Minibinder design against a RelE/ParE family toxin

The target was a type II toxin-antitoxin system RelE/ParE family toxin from Nitrospirota.

Target sequence: MGWEVWLYQSVRGDSPIEAFLDDLPIKARAKCIAYLEALEEHGFELPRSFIAKLRGNIWELRPEWAGTEYRLFYVAMVGRRFVVLHAITKKSQKVKAKDIELAEARHNEILERWHHETTPPIRPRTE

Starting minibinder: EVEAEVPDFDGEPIIVIVDREGGRLRVRVRLPDGRILENPRRNRILAFPSRRGRVVIFVVDENERVIVAALIPLEEFLRMAREAQ

A model of the two together, with the target as the first chain:
Amino acid sequence: MGWEVWLYQSVRGDSPIEAFLDDLPIKARAKCIAYLEALEEHGFELPRSFIAKLRGNIWELRPEWAGTEYRLFYVAMVGRRFVVLHAITKKSQKVKAKDIELAEARHNEILERWHHETTPPIRPRTE
Amino acid sequence: EVEAEVPDFDGEPIIVIVDREGGRLRVRVRLPDGRILENPRRNRILAFPSRRGRVVIFVVDENERVIVAALIPLEEFLRMAREAQ
Repeated sequence: MGWEVWLYQSVRGDSPIEAFLDDLPIKARAKCIAYLEALEEHGFELPRSFIAKLRGNIWELRPEWAGTEYRLFYVAMVGRRFVVLHAITKKSQKVKAKDIELAEARHNEILERWHHETTPPIRPRTE
Repeated sequence: EVEAEVPDFDGEPIIVIVDREGGRLRVRVRLPDGRILENPRRNRILAFPSRRGRVVIFVVDENERVIVAALIPLEEFLRMAREAQ
């Protein structure tokens, strides 16, 4: 039984995750998308090289390309959905607290907006 | 069995091998060094269709590191599956 992967969408209708992916080298972007597809197919059963739990409900997806590590932070939500909240290029050995805090803030924002019908808080992936 | 050479995102091309075992499709990968990765302990080869019209293939080594990440167009994979009958 599979999952759907959705993206955080701001009140303005933009997704910072799509913008992040669009700025990557083409092969890095393609590999990140392949990891998102693995998440859709396998969910929590993925090996630890793919996913890790951070704190609370926040998880990270761990793509790597050409020696550069990426992190896509996500949460599981109702309806067998994973929602990607934030994405970074990892610059150090440790994910910084500010990035986890942003993911948590966006999760709370999604919950506050969940029944708002004008600008949905999440959107499906374009790719 | 049917074979196709497939680009790896980060490395030299790999060979994807498709055959049938007991009527079920089996996907194996031959690495550039010649090793054929069969069904070892869990999650050695992750091969699955995506919503984007392709089959995604990951190979994970004994240290749980991803060593191959590759794509094959869904139509090409389906052709290989038909030929593997």

All structures here were computed, and the binding outcomes are predictions drawn from them, not measurements.

The first candidate made the changes R52K and V66I. Binder Arg52 had formed a salt bridge with target Glu37 and a hydrogen bond to the Glu127 backbone, while binder Val66 lay against target Phe50. The candidate was predicted to bind worse, so the start remained the working design. Ile66 additionally reached target Tyr35 and Ser49, but Lys52 only rested against Glu127. Losing arginine's polar contacts may have outweighed the extra packing.

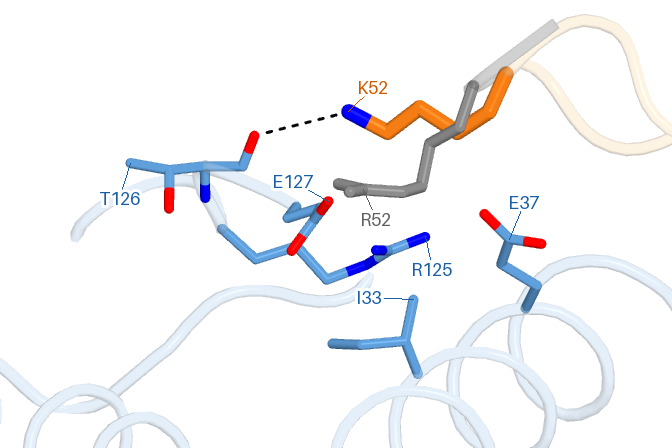
R52K near target Glu37 and Glu127, with the old side chain gray, the new one orange and target residues blue. Dashes in these pictures mark polar contacts in a single prediction; only those that persist from model to model count as bonds in the text.

R51L and R52Q replaced the loop arginines that paired with target Glu40 and Glu37, respectively. Predicted binding was worse, and both changes were dropped. Leu51 and Gln52 only grazed the target, suggesting that the lost salt bridges mattered more than any relief from repulsion by target Arg125.

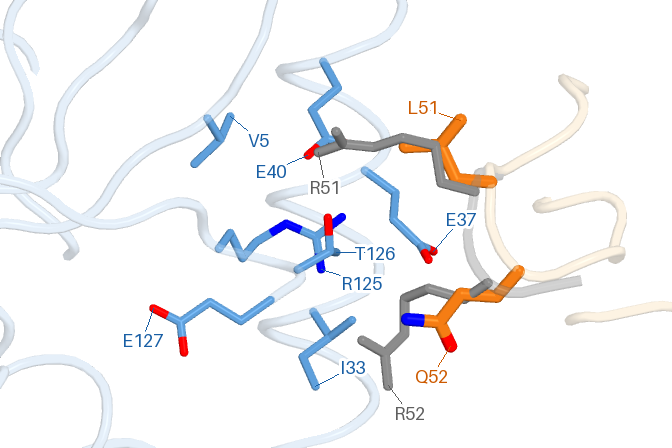
R51L and R52Q beside target Glu37, Glu40 and Arg125.

D10N altered an aspartate that paired with target Lys31, touched Trp65 and hydrogen-bonded to the Ala66 backbone, close to the like-charged Glu64. This candidate was predicted to bind worse and was set aside. Asn10 hydrogen-bonded to Lys31 but lost the other contacts. Since asparagine is similar in size but neutral, the negative charge probably mattered.

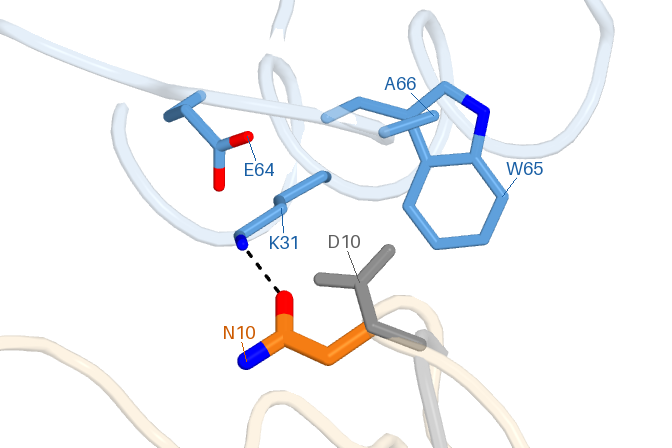
D10N with target Lys31, Glu64, Trp65 and Ala66.

F9L changed a loop residue that sat against target Ala30 and Lys31, its backbone hydrogen-bonded to Trp65. The result was predicted to bind far better and became the working design. Leu9 made the same contacts, so they do not explain the gain. A smaller aliphatic side chain may simply fit this helix surface more easily.

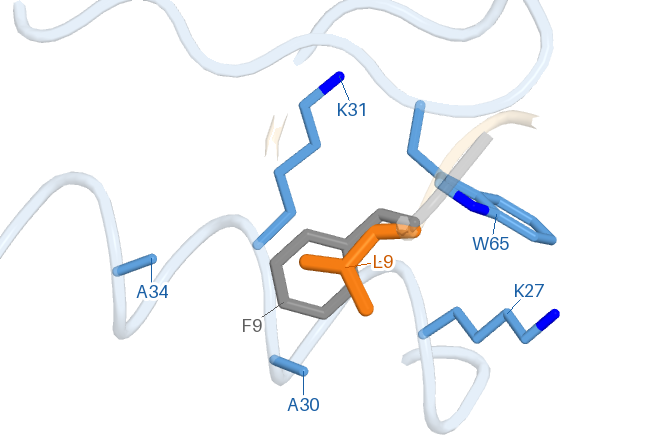
F9L against target Ala30, Lys31 and Trp65.

The next candidate combined F48K, R52K and A69L. On the binder, strand residue Phe48 covered target Glu37, Ala38, Glu41 and His42, Arg52 now lay against Glu37 and Glu127, and Ala69 touched Lys31. It was predicted to bind far worse and was discarded. No reliable complex emerged. Losing the ring at 48 or crowding at 69 could have been responsible.

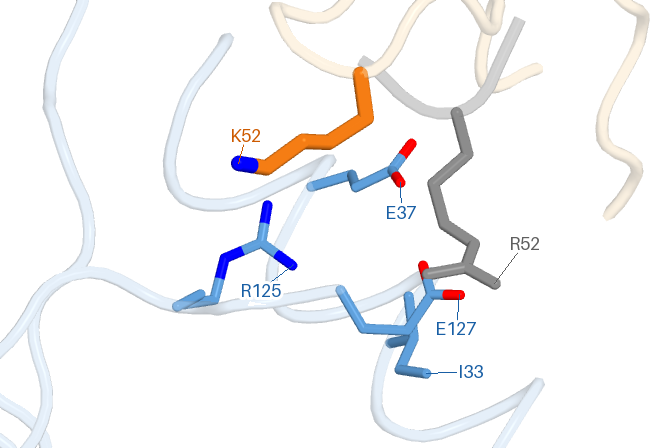
R52K near target Glu37, Arg125 and Glu127.

V2S, R51P and L71Q were tried together. Binder Val2 and Leu71 had no consistent target contact, and Arg51 now only brushed target Trp3, Glu4 and Glu40. The prediction was for worse binding, leaving the working design unchanged. Pro51 and Gln71 made marginal contacts, binder Ser50 and Arg52 left target Glu37, and Phe48 left His42. Proline may have distorted the loop, though it was not tested alone.

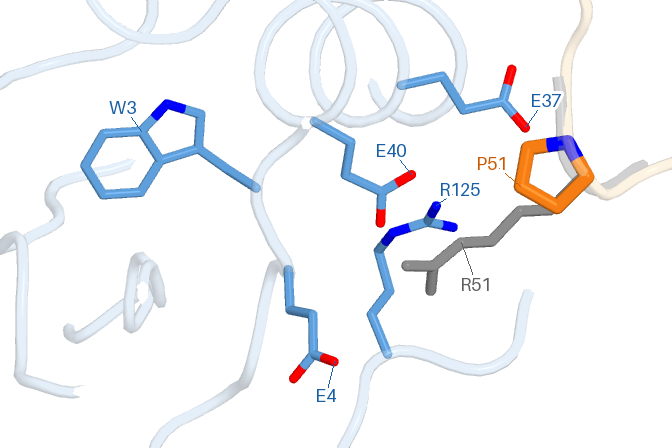
R51P near target Trp3, Glu4, Glu37 and Glu40.

L37A, R52F and V66P came next. Binder Leu37 made no lasting target contact, Arg52 lay against target Glu37 and Glu127, and Val66 against Phe50. This candidate was predicted to bind better, and all three changes were carried forward. Phe52 spread along the target's C-terminal Arg125, Thr126 and Glu127, while Pro66 stayed on Phe50. Binder Val56 also gained target Glu37, and binder Glu64 gained Pro47. A ring near Arg125 plausibly replaced repulsion with packing, but the credit cannot be divided.

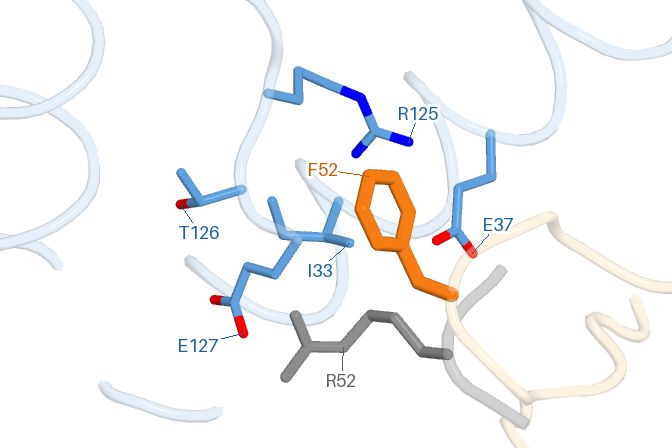
R52F along target Arg125, Thr126 and Glu127.

Another candidate carried F48K, R54H and R65S. Binder Phe48 covered the target helix around Ala38 and Glu41, Arg54 formed a salt bridge with Glu37, and Arg65 skimmed Ser49. Binding was predicted to be far worse, and none was kept. The complex could not be modelled with confidence. F48K's recurrence suggested that lysine is a poor substitute for the ring despite the nearby glutamates, although losing the Arg54 bridge may also have hurt.

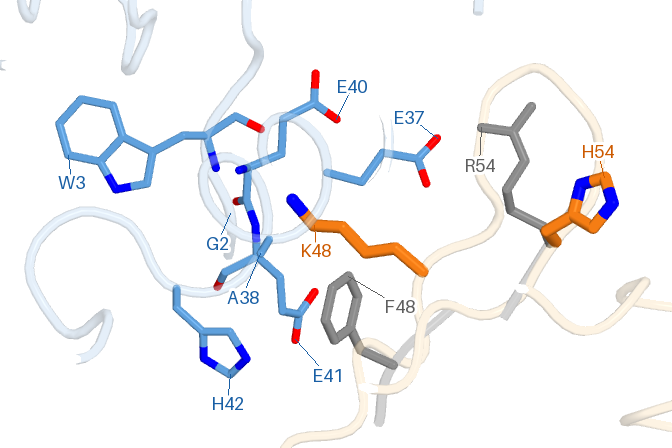
F48K and R54H near target Glu37, Ala38, Glu41 and His42, with the variant laid onto the earlier design's pose.

L9I, R44L and F48Y altered binder Leu9, on target Ala30 and Lys31, binder Arg44, lightly touching Glu45 and Pro47, and the helix-covering Phe48. The candidate was predicted to bind about as well as the working design, which stayed. Ile9 added target Lys27 but lost the Trp65 hydrogen bond, Leu44 made no stable contact, and Tyr48 only grazed Glu41. New contacts from binder Ile45 to target Pro47 and Phe50, and from the Leu46 backbone to His42, may have compensated.

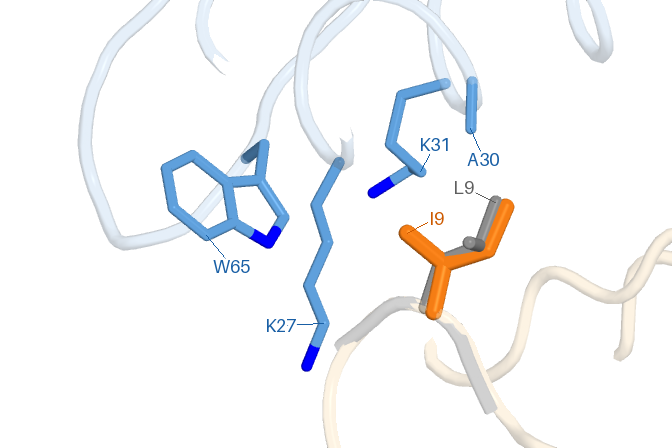
L9I with target Lys27, Ala30, Lys31 and Trp65.

P7E and P40S replaced two binder prolines, in a strand and a loop respectively, neither in regular contact with the target. The pair was predicted to bind better and entered the working design. Glu7 formed a salt bridge with target Lys27, while Ser40 stayed out of contact. Binder Leu46 and Val60 also reached target Pro47. A second acid facing the helix's lysines is an appealing explanation, but either substitution could have eased the backbone.

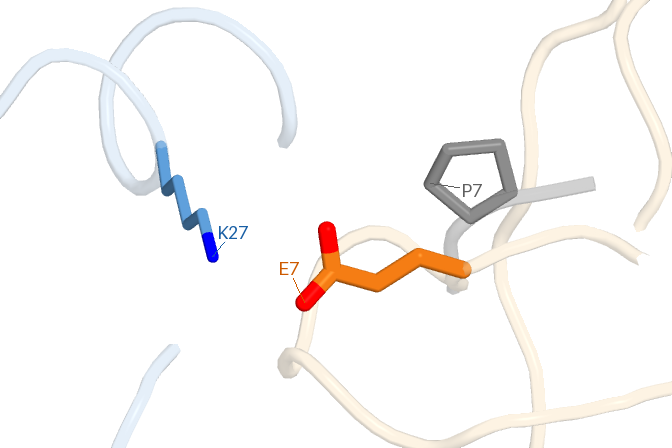
P7E beside target Lys27.

D10K reversed the charge of the binder residue paired with target Lys31. With this single change, the design was predicted to bind far worse, so Asp10 was retained. Lys10 merely brushed target Ala66, and binder Leu46 and Val60 lost Pro47. Together with D10N, this suggested that attraction to Lys31 matters more than repulsion from target Glu64.

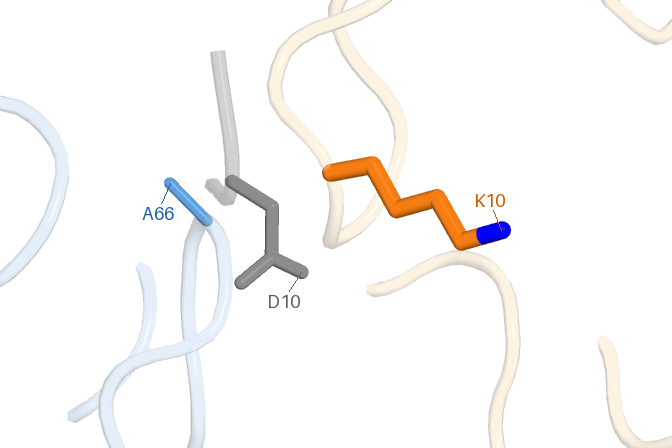
D10K near target Ala66, with the old binder laid onto the new pose.

E7F and F52H changed the binder's partner for target Lys27 and its ring along Arg125 to Glu127. Worse binding was predicted, and the working design stood. Phe7 found no consistent partner, and His52 only skimmed Thr126 and Glu127. Either the missing salt bridge or the smaller, more polar ring could account for this.

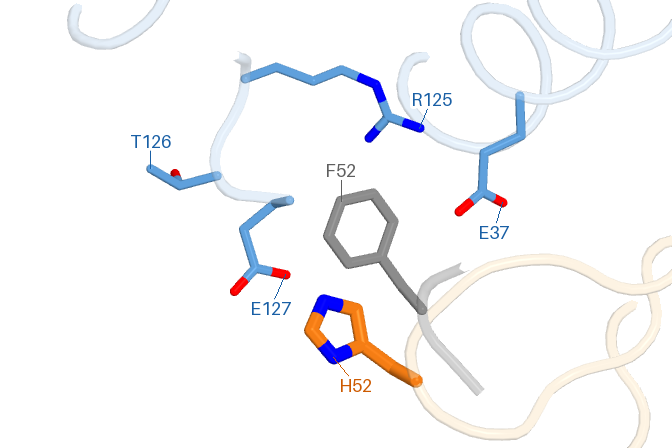
F52H beside target Arg125, Thr126 and Glu127.

L9Y, R51T and E64D followed. Binder Leu9 sat on target Ala30 and Lys31, and Arg51 was again paired with Glu40. Binder Glu64 lay against target Pro47 and Arg48, with hydrogen bonds involving the Arg48 backbone and Ser49. The candidate was predicted to bind far worse and was abandoned. It gave no dependable model of the complex. A poor fit for tyrosine would agree with leucine's advantage over phenylalanine, but the other changes may have contributed.

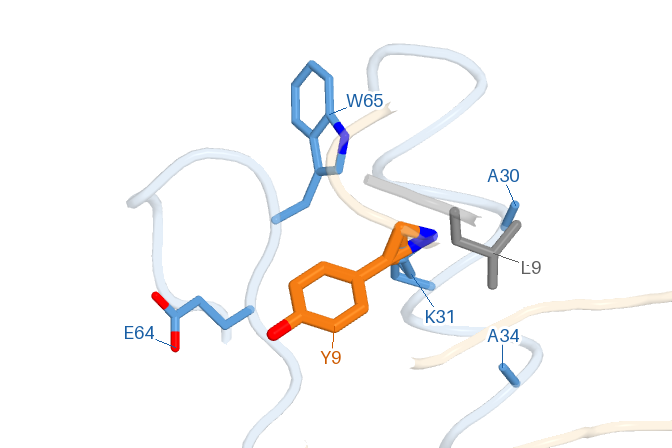
L9Y near target Ala30, Lys31, Ala34 and Trp65.

D10G, R44K and E64Q altered binder Asp10, paired with target Lys31, Arg44, at the edge of Glu45 and Pro47, and Glu64, against Pro47 and Arg48. Predicted binding was far worse, and the changes went no further. Gly10 scarcely reached target Trp65, Lys44 lost contact, and Gln64 kept its hydrogen bonds but no longer packed against Arg48. Losing the Lys31 bridge was a likely cause, given D10N and D10K.

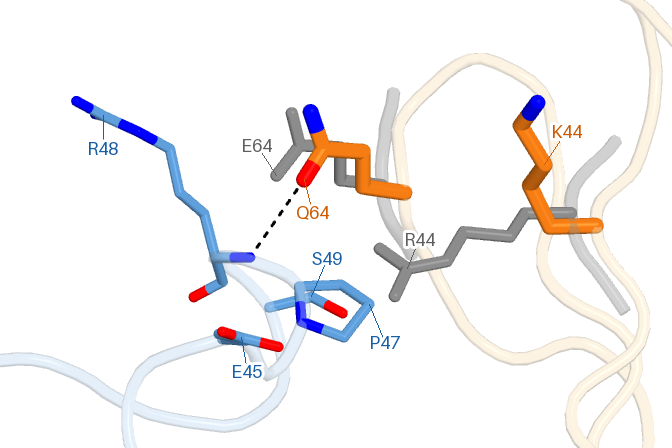
E64Q and R44K near target Glu45, Pro47, Arg48 and Ser49.

R51K, F52L and N63F changed binder Arg51, paired with target Glu40, Phe52, along the C-terminus, and Asn63, which lacked a regular partner. Predicted binding was essentially unchanged, and the working design was kept. Lys51 preserved the salt bridge, Leu52 touched only Glu127, and Phe63 stayed clear. Binder Glu64 gained a salt bridge with target Arg48. Either that offset the lost packing, or position 52 does not strictly need a ring.

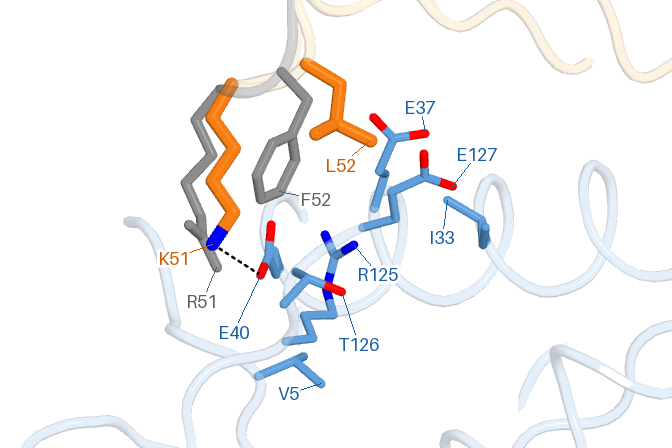
R51K and F52L near target Glu40, Arg125 and Glu127.

V56M and R65Q replaced binder Val56, a strand residue against target Glu37, and Arg65, now resting on Ser49. This candidate was predicted to bind worse and was not adopted. Met56 met target Ala34 instead, and Gln65 hardly touched Ser49. Binder Leu46, Ser50 and Phe52 each lost a contact, so the longer methionine may have shifted the sheet against the helix.

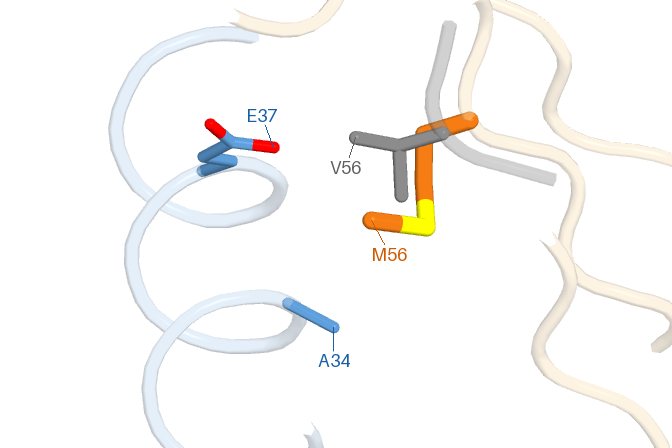
V56M with target Ala34 and Glu37.

D10E, S50R and F52Q changed binder Asp10, paired with target Lys31, Ser50, against Glu37, and Phe52, along the C-terminus. The combination was predicted to bind far worse and was dropped. Glu10 kept the salt bridge, and Arg50 added bridges to target Glu40 and Glu41, though close to Arg125. Gln52 made only glancing contacts. Lost packing and charge repulsion may have outweighed the new bridges, but no change was isolated.

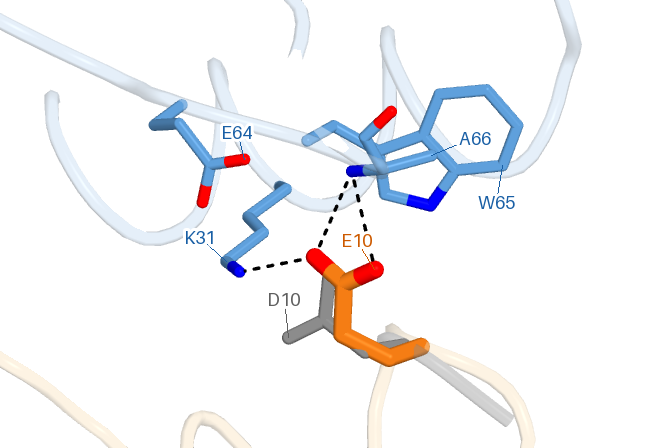
D10E with target Lys31, Glu64, Trp65 and Ala66.

The best design overall was the candidate that added P7E and P40S to F9L, L37A, R52F and V66P. It was predicted to bind far better than the start, with a confidently modelled interface.

Final sequence: EVEAEVEDLDGEPIIVIVDREGGRLRVRVRLPDGRIAENSRRNRILAFPSRFGRVVIFVVDENERPIVAALIPLEEFLRMAREAQ

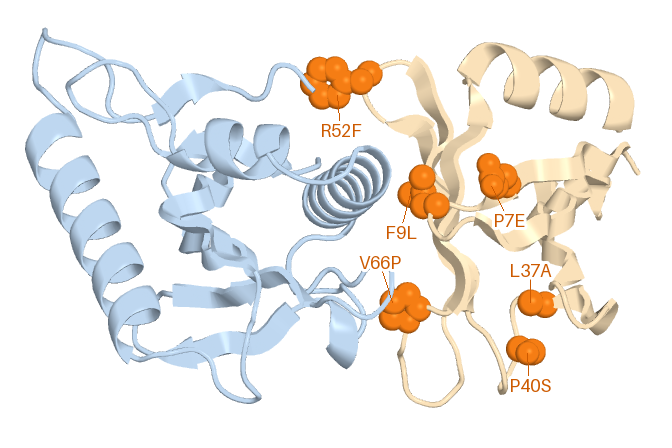
The final complex, with the target pale blue, the binder pale orange and side chains that differ from the start as orange spheres.

The predictions favored an acid at binder position 10 facing target Lys31, and leucine over phenylalanine at 9, the two preferences shown by single changes. Isoleucine at 9 appeared tolerable. Combined changes supported glutamate at 7 for target Lys27, a ring at 48 over the helix, arginine or lysine at 51 for Glu40, and phenylalanine or leucine at 52 along the C-terminus. Binder Arg54 and Val56 met target Glu37, and binder Glu64 held the Pro47 to Ser49 stretch. Binder Phe58, Val60 and Pro66 formed a hydrophobic patch around target Phe50, though 58 and 60 were never varied.

The predictions argued most clearly against a neutral or positive residue at binder position 10. Less certainly, they disfavored tyrosine at 9, lysine at 48, methionine at 56, and lysine, glutamine or histidine at 52.